Substitutions in a 64-residue minibinder against a PIN-family toxin component from Chloroflexota

The target was a putative toxin component of a toxin-antitoxin system, a PIN-family protein from Chloroflexota; the sequence may be one domain of it.

Target sequence: MMLRVVLDTNIYVSKVLIPSGLPAQAYRAWQDAQFELLTSPAILHELRNTLGYERIRRKYHITDGIVDELIGLLERHATVVVGTADVTGAIPADPSDEIVLACAVDGQADLIVSGDQHLLALASYHGIPIIPVRAFLARLALT
Starting binder sequence: MATYRFKIYSYSTNKPVEITADDDGNARADSNLPVTAEVDDDHIFVFVDDGGWIAPYIIPRRKQ

The site combined target helix residues (among them N10, V13, S14, L17, L22, R55, I56, K59, Y60, Q117 and V133) with the strand residue S114 and loop residues such as Y53, G115 and P132. It was largely nonpolar, with positive charge at R55, K59 and R134. In the starting binder, Y9 and Y11 lay near Q117, G115 and P132; E38, H43, F45 and F47 covered Y53, R55, I56 and K59; and W53, I54, P56 and I58 met mainly nonpolar residues. The structures and the binding outcomes in this account were all computed, not measured. Each mutant was compared with the parent, the best design up to that point.

1. The first mutant combined N to G at position 14, D to K at 40, F to Y at 47 and Y to L at 57. In the parent, F47 on strand 5 lay against I56, K59 and Y60, while N14, D40 and Y57 had only marginal contact with R134, R55 and G115. The mutant ranked far lower, and the parent was kept. The model could not place this binder reliably, so its contacts offer no explanation, and the four substitutions cannot be separated.

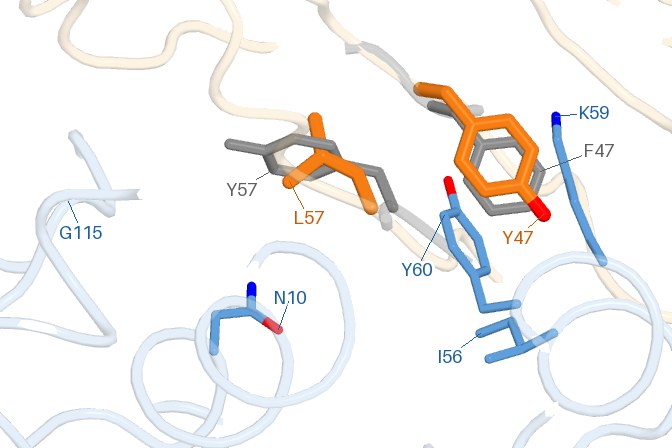
Close-up of F47Y and Y57L, with the old side chains in gray, the new ones in orange and target residues N10, I56, K59, Y60 and G115 in blue. Dashes in these pictures mark polar contacts in a single prediction; the text follows the consensus of the predictions, so the two can differ.

2. The next mutant carried one substitution, Y to E at position 11. This loop tyrosine had touched G115, P132 and V133, and its side chain had hydrogen-bonded to the backbone of S114 and G115. The change was predicted to boost binding strongly, and the mutant became the parent. The E11 side chain now hydrogen-bonded to the backbone of V133 and R134 and touched L22, P132 and V133, while its own backbone bonded to R134. A negative charge probably suits the neighborhood of the positive R134.

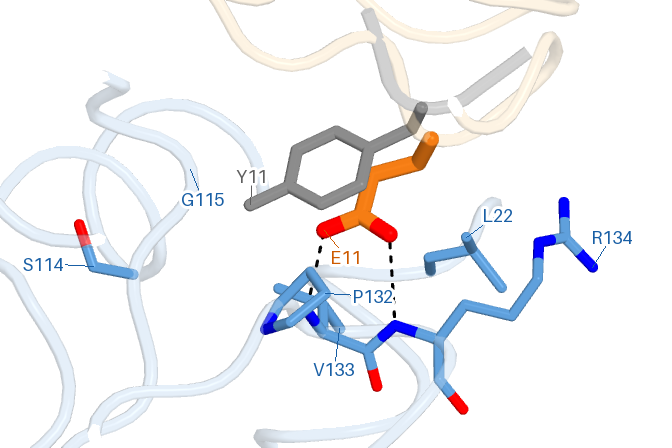
Close-up of Y11E, with target residues L22, S114, G115, P132, V133 and R134 drawn.

3. Four substitutions followed: E to K at position 11, E to H at 38, F to W at 47 and I to F at 54. In the parent, E11 held V133 and R134, E38 formed salt bridges with R55 and K59, F47 covered I56, K59 and Y60, and I54 sat against L17, I18 and Y60. Binding was predicted to diminish greatly, and the parent stood. No trustworthy pose emerged. Removing two negative charges from a positively charged part of the target may have contributed, though the other two changes could equally have done so.

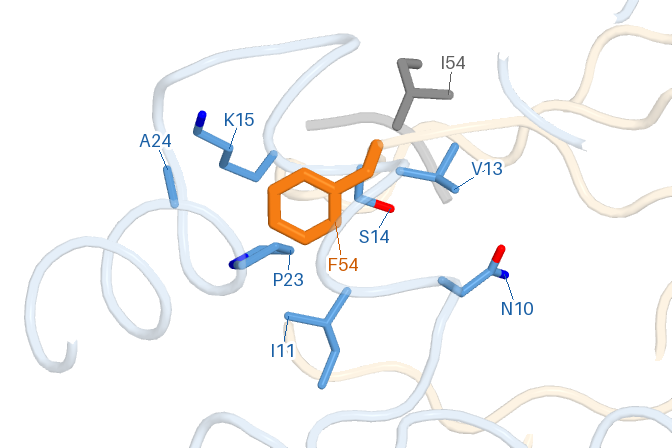
Close-up of I54F, the mutant laid onto the earlier design's pose, with target residues N10, I11, V13, S14, K15, P23 and A24 drawn.

4. This mutant took H to L at position 43, F to I at 47, I to Q at 54 and I to E at 58. H43 had touched Y53; F47 and I54 had made the contacts described above; and I58, on strand 6, had rested on Y53 and I56. It ranked far below the parent, which was retained. L43 still met Y53, but I47 kept only Y60 and Q54 only I18, although the backbone bond from position 54 to S14 survived. E58 hydrogen-bonded to T50, yet it also came close to the target's E46, and repulsion between those like charges is one plausible cost.

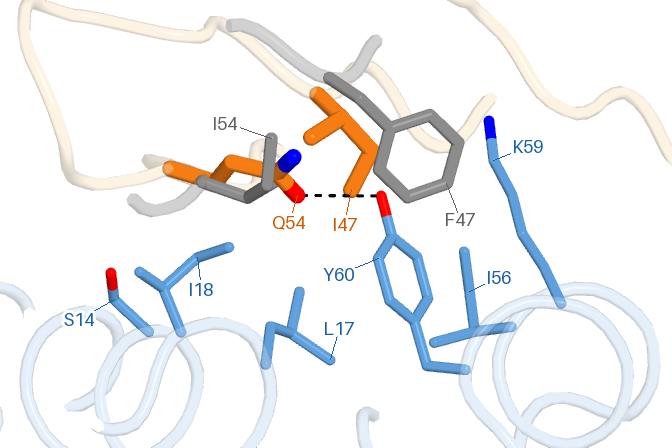
Close-up of I54Q and F47I, with target residues S14, L17, I18, I56, K59 and Y60 drawn.

5. Here K became V at position 7, N became G at 14, G became L at 52 and W became M at 53. K7 had touched Q117, N14 nothing lasting and G52 little more than the edge of I18, whereas W53 had spread over S14, I18, G21, L22 and P23. The mutant ranked higher and became the parent. L52 gained contact with L22 and a backbone-to-backbone hydrogen bond to it, and M53 met N10, S14, P23 and G115. V7 kept only slight contact with Q117, and the E38 salt bridge with K59 was lost. The added nonpolar contact at L22 may have helped, but the four substitutions were not tested apart.

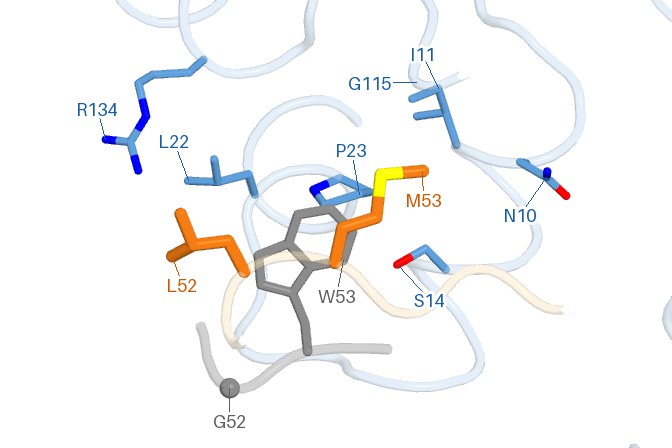
Close-up of W53M and G52L, with target residues N10, I11, S14, L22, P23, G115 and R134 drawn.

6. The substitutions were I to Y at position 8, E to I at 11, V to W at 39 and Y to L at 57. I8 and Y57 sat at the margin of the site, the E11 side chain bonded to the backbone of V133 and R134, and V39 on strand 4 made a backbone hydrogen bond to R55. Binding was predicted to diminish, and the parent was unchanged. W39 kept its backbone bond, but I11 touched only L22. Isoleucine has no polar side-chain group to replace the bonds of E11, which may explain part of the drop.

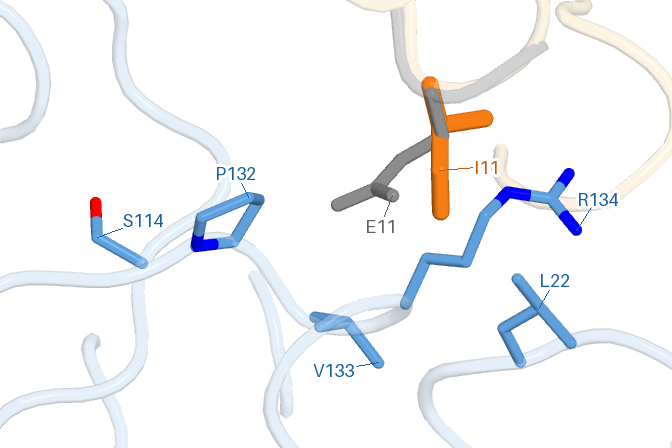
Close-up of E11I, with target residues L22, S114, P132, V133 and R134 drawn.

7. Another mutant changed E to D at position 11, E to N at 38, F to W at 45 and L to M at 52. In the parent, E11 bonded to V133 and R134, E38 had only fringe contact with R55 and K59, F45 covered Y53, R55 and I56, and L52 met L22. The mutant fell far below the parent, which remained in place. The binder could not be positioned with confidence. Aspartate keeps the charge of glutamate but is shorter, so it may not have reached the same partners; the other changes leave this uncertain.

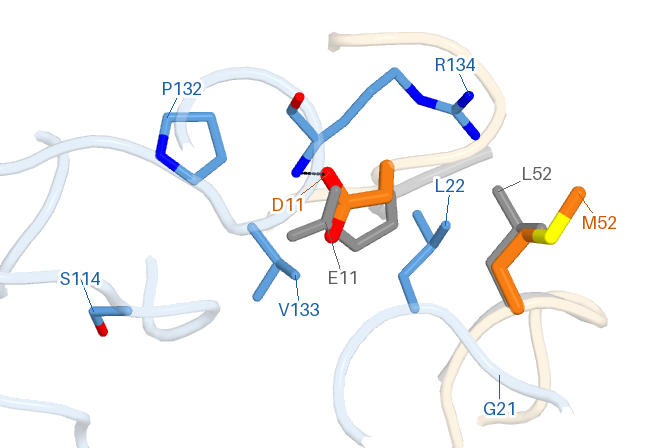
Close-up of E11D and L52M, with target residues G21, L22, S114, P132, V133 and R134 drawn.

8. N to D at position 32 was tested alone, in a loop where the asparagine had no steady contact with the target. The ranking was essentially level with the parent, which was kept. D32 did not touch the target either. The salt bridge between E38 and K59 reappeared in this model, but without a matching gain in rank.

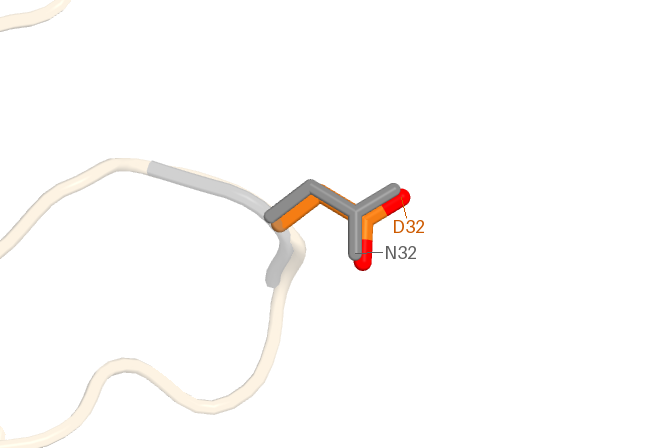
Close-up of N32D, where no target residue is close enough to be drawn.

9. A to N at position 2, near the binder's N-terminus, was also a lone substitution. A2 had no lasting target contact. Predicted binding was practically unchanged, and the parent stayed. N2 made no steady contact either, which probably accounts for the neutral result.

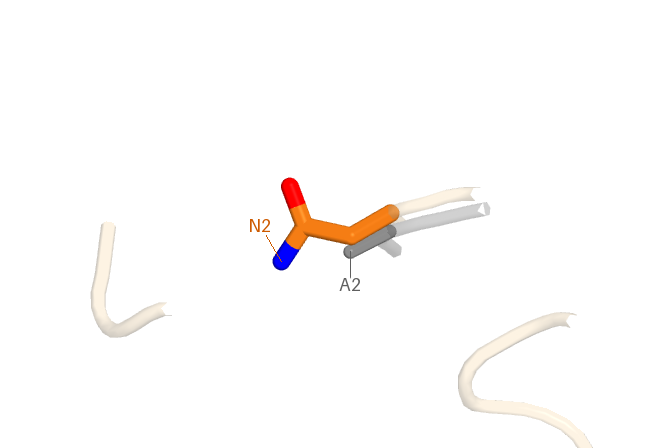
Close-up of A2N, where no target residue is close enough to be drawn.

10. T to L at position 13 changed a loop residue that had no steady contact with the target. The mutant ranked about equal to the parent and was not carried forward. L13 made no lasting contact of its own, so its added nonpolar bulk probably had nothing on the target to meet.

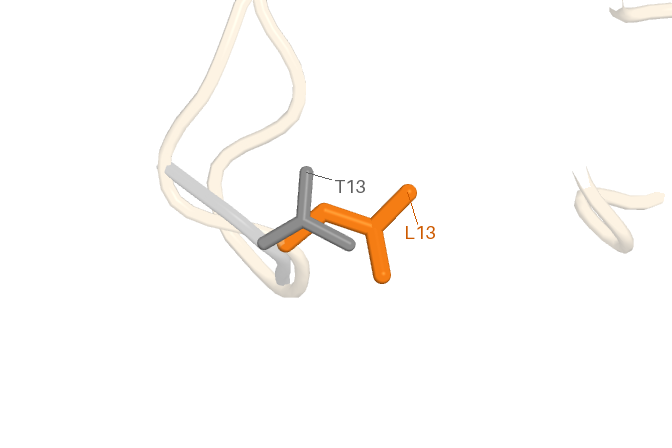
Close-up of T13L, where no target residue is close enough to be drawn.

11. T to L at position 13 was then combined with T to I at 3, I to A at 8 and I to V at 44. Only I8 had come near the target, at the edge of Q117. This mutant was predicted to boost binding and became the parent. None of the four new residues held a steady target contact, so the interface does not explain the gain. An effect on the binder's own folding is possible but was not shown.

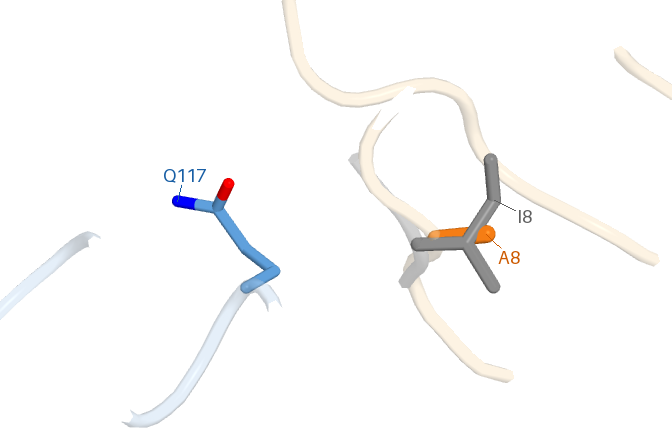
Close-up of I8A, with target residue Q117 drawn.

12. Next came E to W at position 11, T to D at 36, F to H at 45 and F to Y at 47. E11 held L22, P132, V133 and R134; T36 lay at the fringe of K59; F45 and F47 covered Y53, R55, I56, K59 and Y60 between them. The mutant ranked far lower, leaving the parent as it was. It gave no dependable pose. Tryptophan is much bulkier than glutamate and uncharged, a likely poor match near R134, but the losses cannot be divided among the four positions.

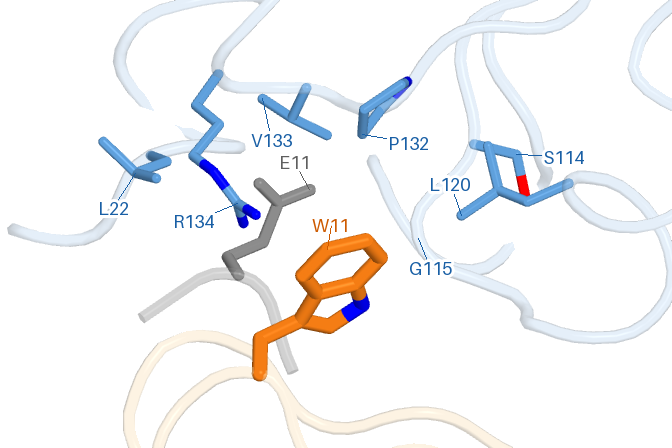
Close-up of E11W, with target residues L22, S114, G115, L120, P132, V133 and R134 drawn.

13. This mutant had Y to D at position 9, D to I at 40, F to I at 47 and L to M at 52. Y9 on strand 1 had touched Q117, L120 and P132, D40 had met R55, and F47 and L52 had kept their usual partners. Binding was predicted to diminish greatly, and the parent was retained. D9 reached only L120 and I47 had just faint contacts, whereas I40 and M52 preserved those of the residues they replaced. The loss of two aromatic side chains is a likely reason, despite a new salt bridge from E11 to R134.

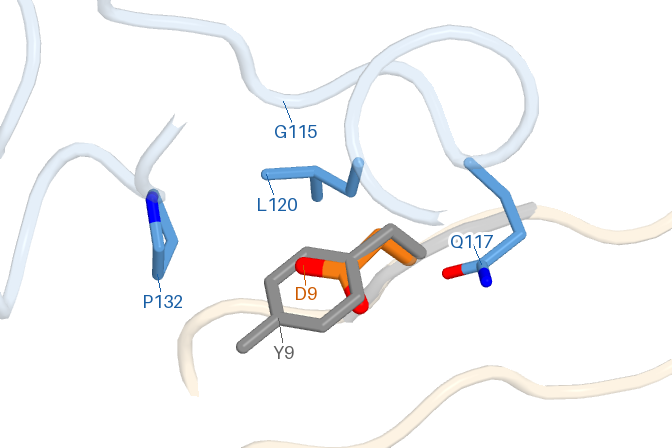
Close-up of Y9D, with target residues G115, Q117, L120 and P132 drawn.

14. F to R at position 45 was tested by itself. The phenylalanine, on strand 5, had covered Y53, R55 and I56. The mutant ranked far below the parent, which stayed. R45 touched only Y53; V39 lost its backbone bond to R55, and F47 lost K59 and Y60. Arginine brought a positive charge towards the like-charged R55, which probably made it a poor replacement for an uncharged aromatic ring.

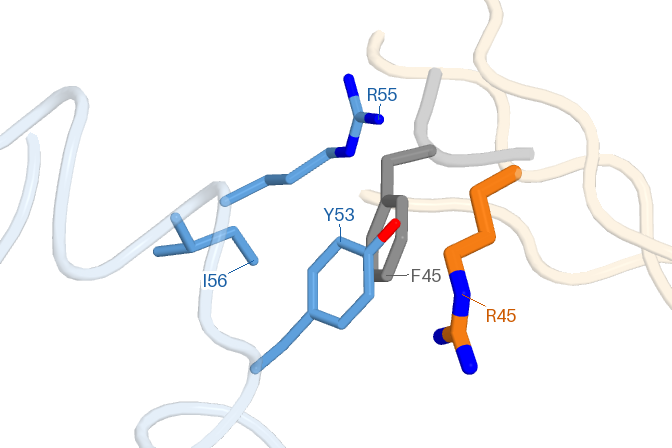
Close-up of F45R, with target residues Y53, R55 and I56 drawn.

15. Four positions returned to their starting residues: A to I at 8, E to Y at 11, L to G at 52 and M to W at 53. In the parent, A8 touched nothing steadily, E11 bonded to V133 and R134, L52 met L22, and M53 met N10, S14, P23 and G115. The mutant was predicted to bind far more weakly, so the parent was kept. Y11 turned back to G115, G52 lost L22, and W53 kept only S14 and P23. Losing the negative charge near R134 was probably one part of this, since Y to E at position 11 had helped on its own.

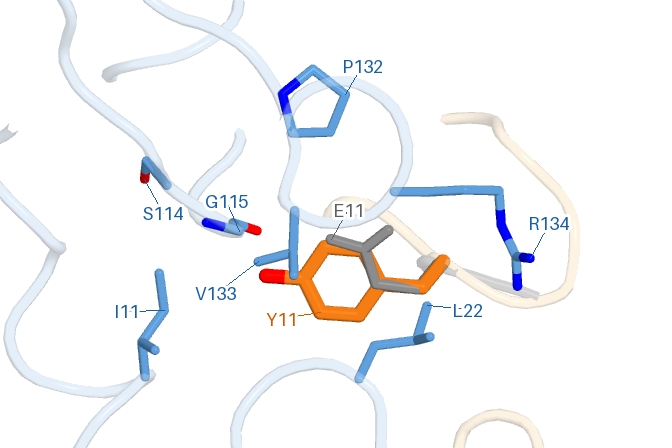
Close-up of E11Y, with target residues I11, L22, S114, G115, P132, V133 and R134 drawn.

16. N to R at position 26 altered a strand 3 residue with no steady target contact. The ranking hardly moved, and the parent remained. R26 also stayed clear of the target, so its positive charge probably had little to act on.

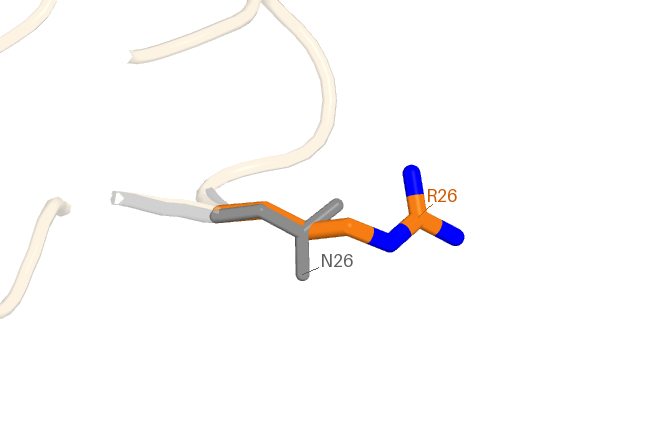
Close-up of N26R, where no target residue is close enough to be drawn.

17. The substitutions were Y to R at position 9, E to M at 11, L to E at 52 and P to A at 56. Y9, E11 and L52 had the contacts already given, and P56 on strand 6 had lain against V13, L17 and I56. The mutant ranked lower, and the parent held. R9 hydrogen-bonded to the backbone of Q117 but lost P132; E52 kept L22 and added a salt bridge with R134; M11 touched only G115; and A56 had little contact left. The smaller alanine and the uncharged methionine may have cost more than the new polar bonds returned.

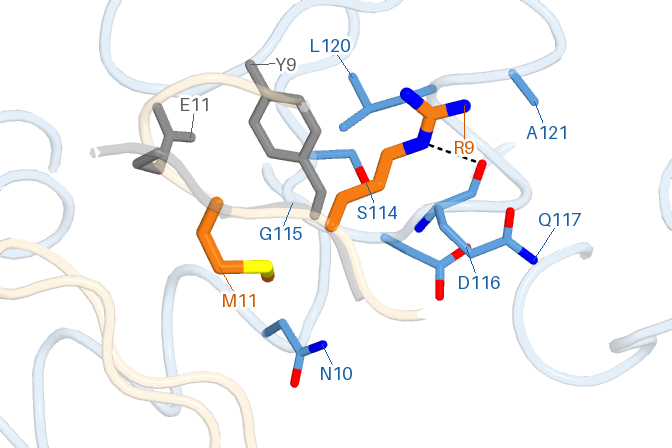
Close-up of Y9R and E11M, with target residues N10, S114, G115, D116, Q117, L120 and A121 drawn.

18. The mutant here combined Y to F at position 9, V to I at 44, F to Y at 47 and M to R at 53. Y9, F47 and M53 all lay on the target in the parent, and V44 did not. Binding was predicted to diminish greatly, and the parent was not replaced. F9 kept every partner of Y9, but Y47 held only K59 and R53 only N10, and the backbone bond between L52 and L22 disappeared. A polar hydroxyl at 47 and a charge at 53 probably suited these largely nonpolar contacts poorly.

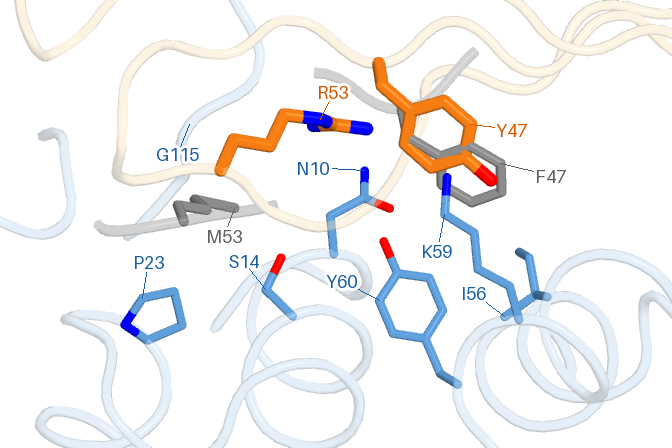
Close-up of M53R and F47Y, with target residues N10, S14, P23, I56, K59, Y60 and G115 drawn.

The best design overall was the mutant from trial 11, which was predicted to bind far better than the starting binder.

Final binder sequence: MAIYRFVAYSESLGKPVEITADDDGNARADSNLPVTAEVDDDHVFVFVDDGLMIAPYIIPRRKQ

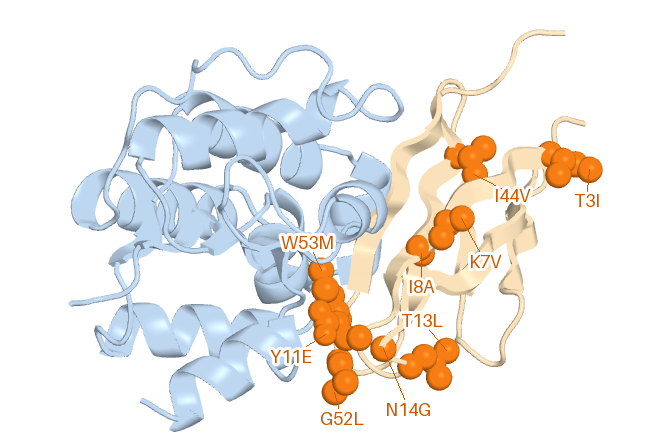
The whole final complex, with the target in pale blue, the binder in pale orange and the side chains that differ from the start as orange spheres.

Taken together, the predictions favored a binder with a mostly nonpolar face and a few well-placed negative charges. The clearest evidence was at position 11, where glutamate alone brought a large predicted gain beside V133 and R134. Lysine, isoleucine, aspartate, tryptophan, tyrosine and methionine there all appeared in lower-ranked mutants, though always with other changes. At position 45, phenylalanine against Y53, R55 and I56 was favored, and arginine alone was strongly disfavored.

Other positions carry more doubt. Phenylalanine at 47 was never improved upon by tyrosine, tryptophan or isoleucine, but none was tried singly. Tyrosine at 9, isoleucine at 54 and 58, and proline at 56 likewise supplied nonpolar contact that their tested replacements mostly reduced; phenylalanine at 9 did keep it. Leucine at 52 and methionine at 53 arrived together in a higher-ranked mutant and suited the area around L22 and P23. Glutamate at 38 could pair with K59, but that salt bridge came and went without tracking the ranking.

What to avoid, on these predictions, is a positive charge near R55 and, less certainly, one near R134, a negative one near E46, and polar or shrunken side chains where the binder covers I56, V13 and L17. Single changes at positions 2, 13, 26 and 32, away from the target, made almost no difference, so the predictions favor spending effort on the residues that touch it.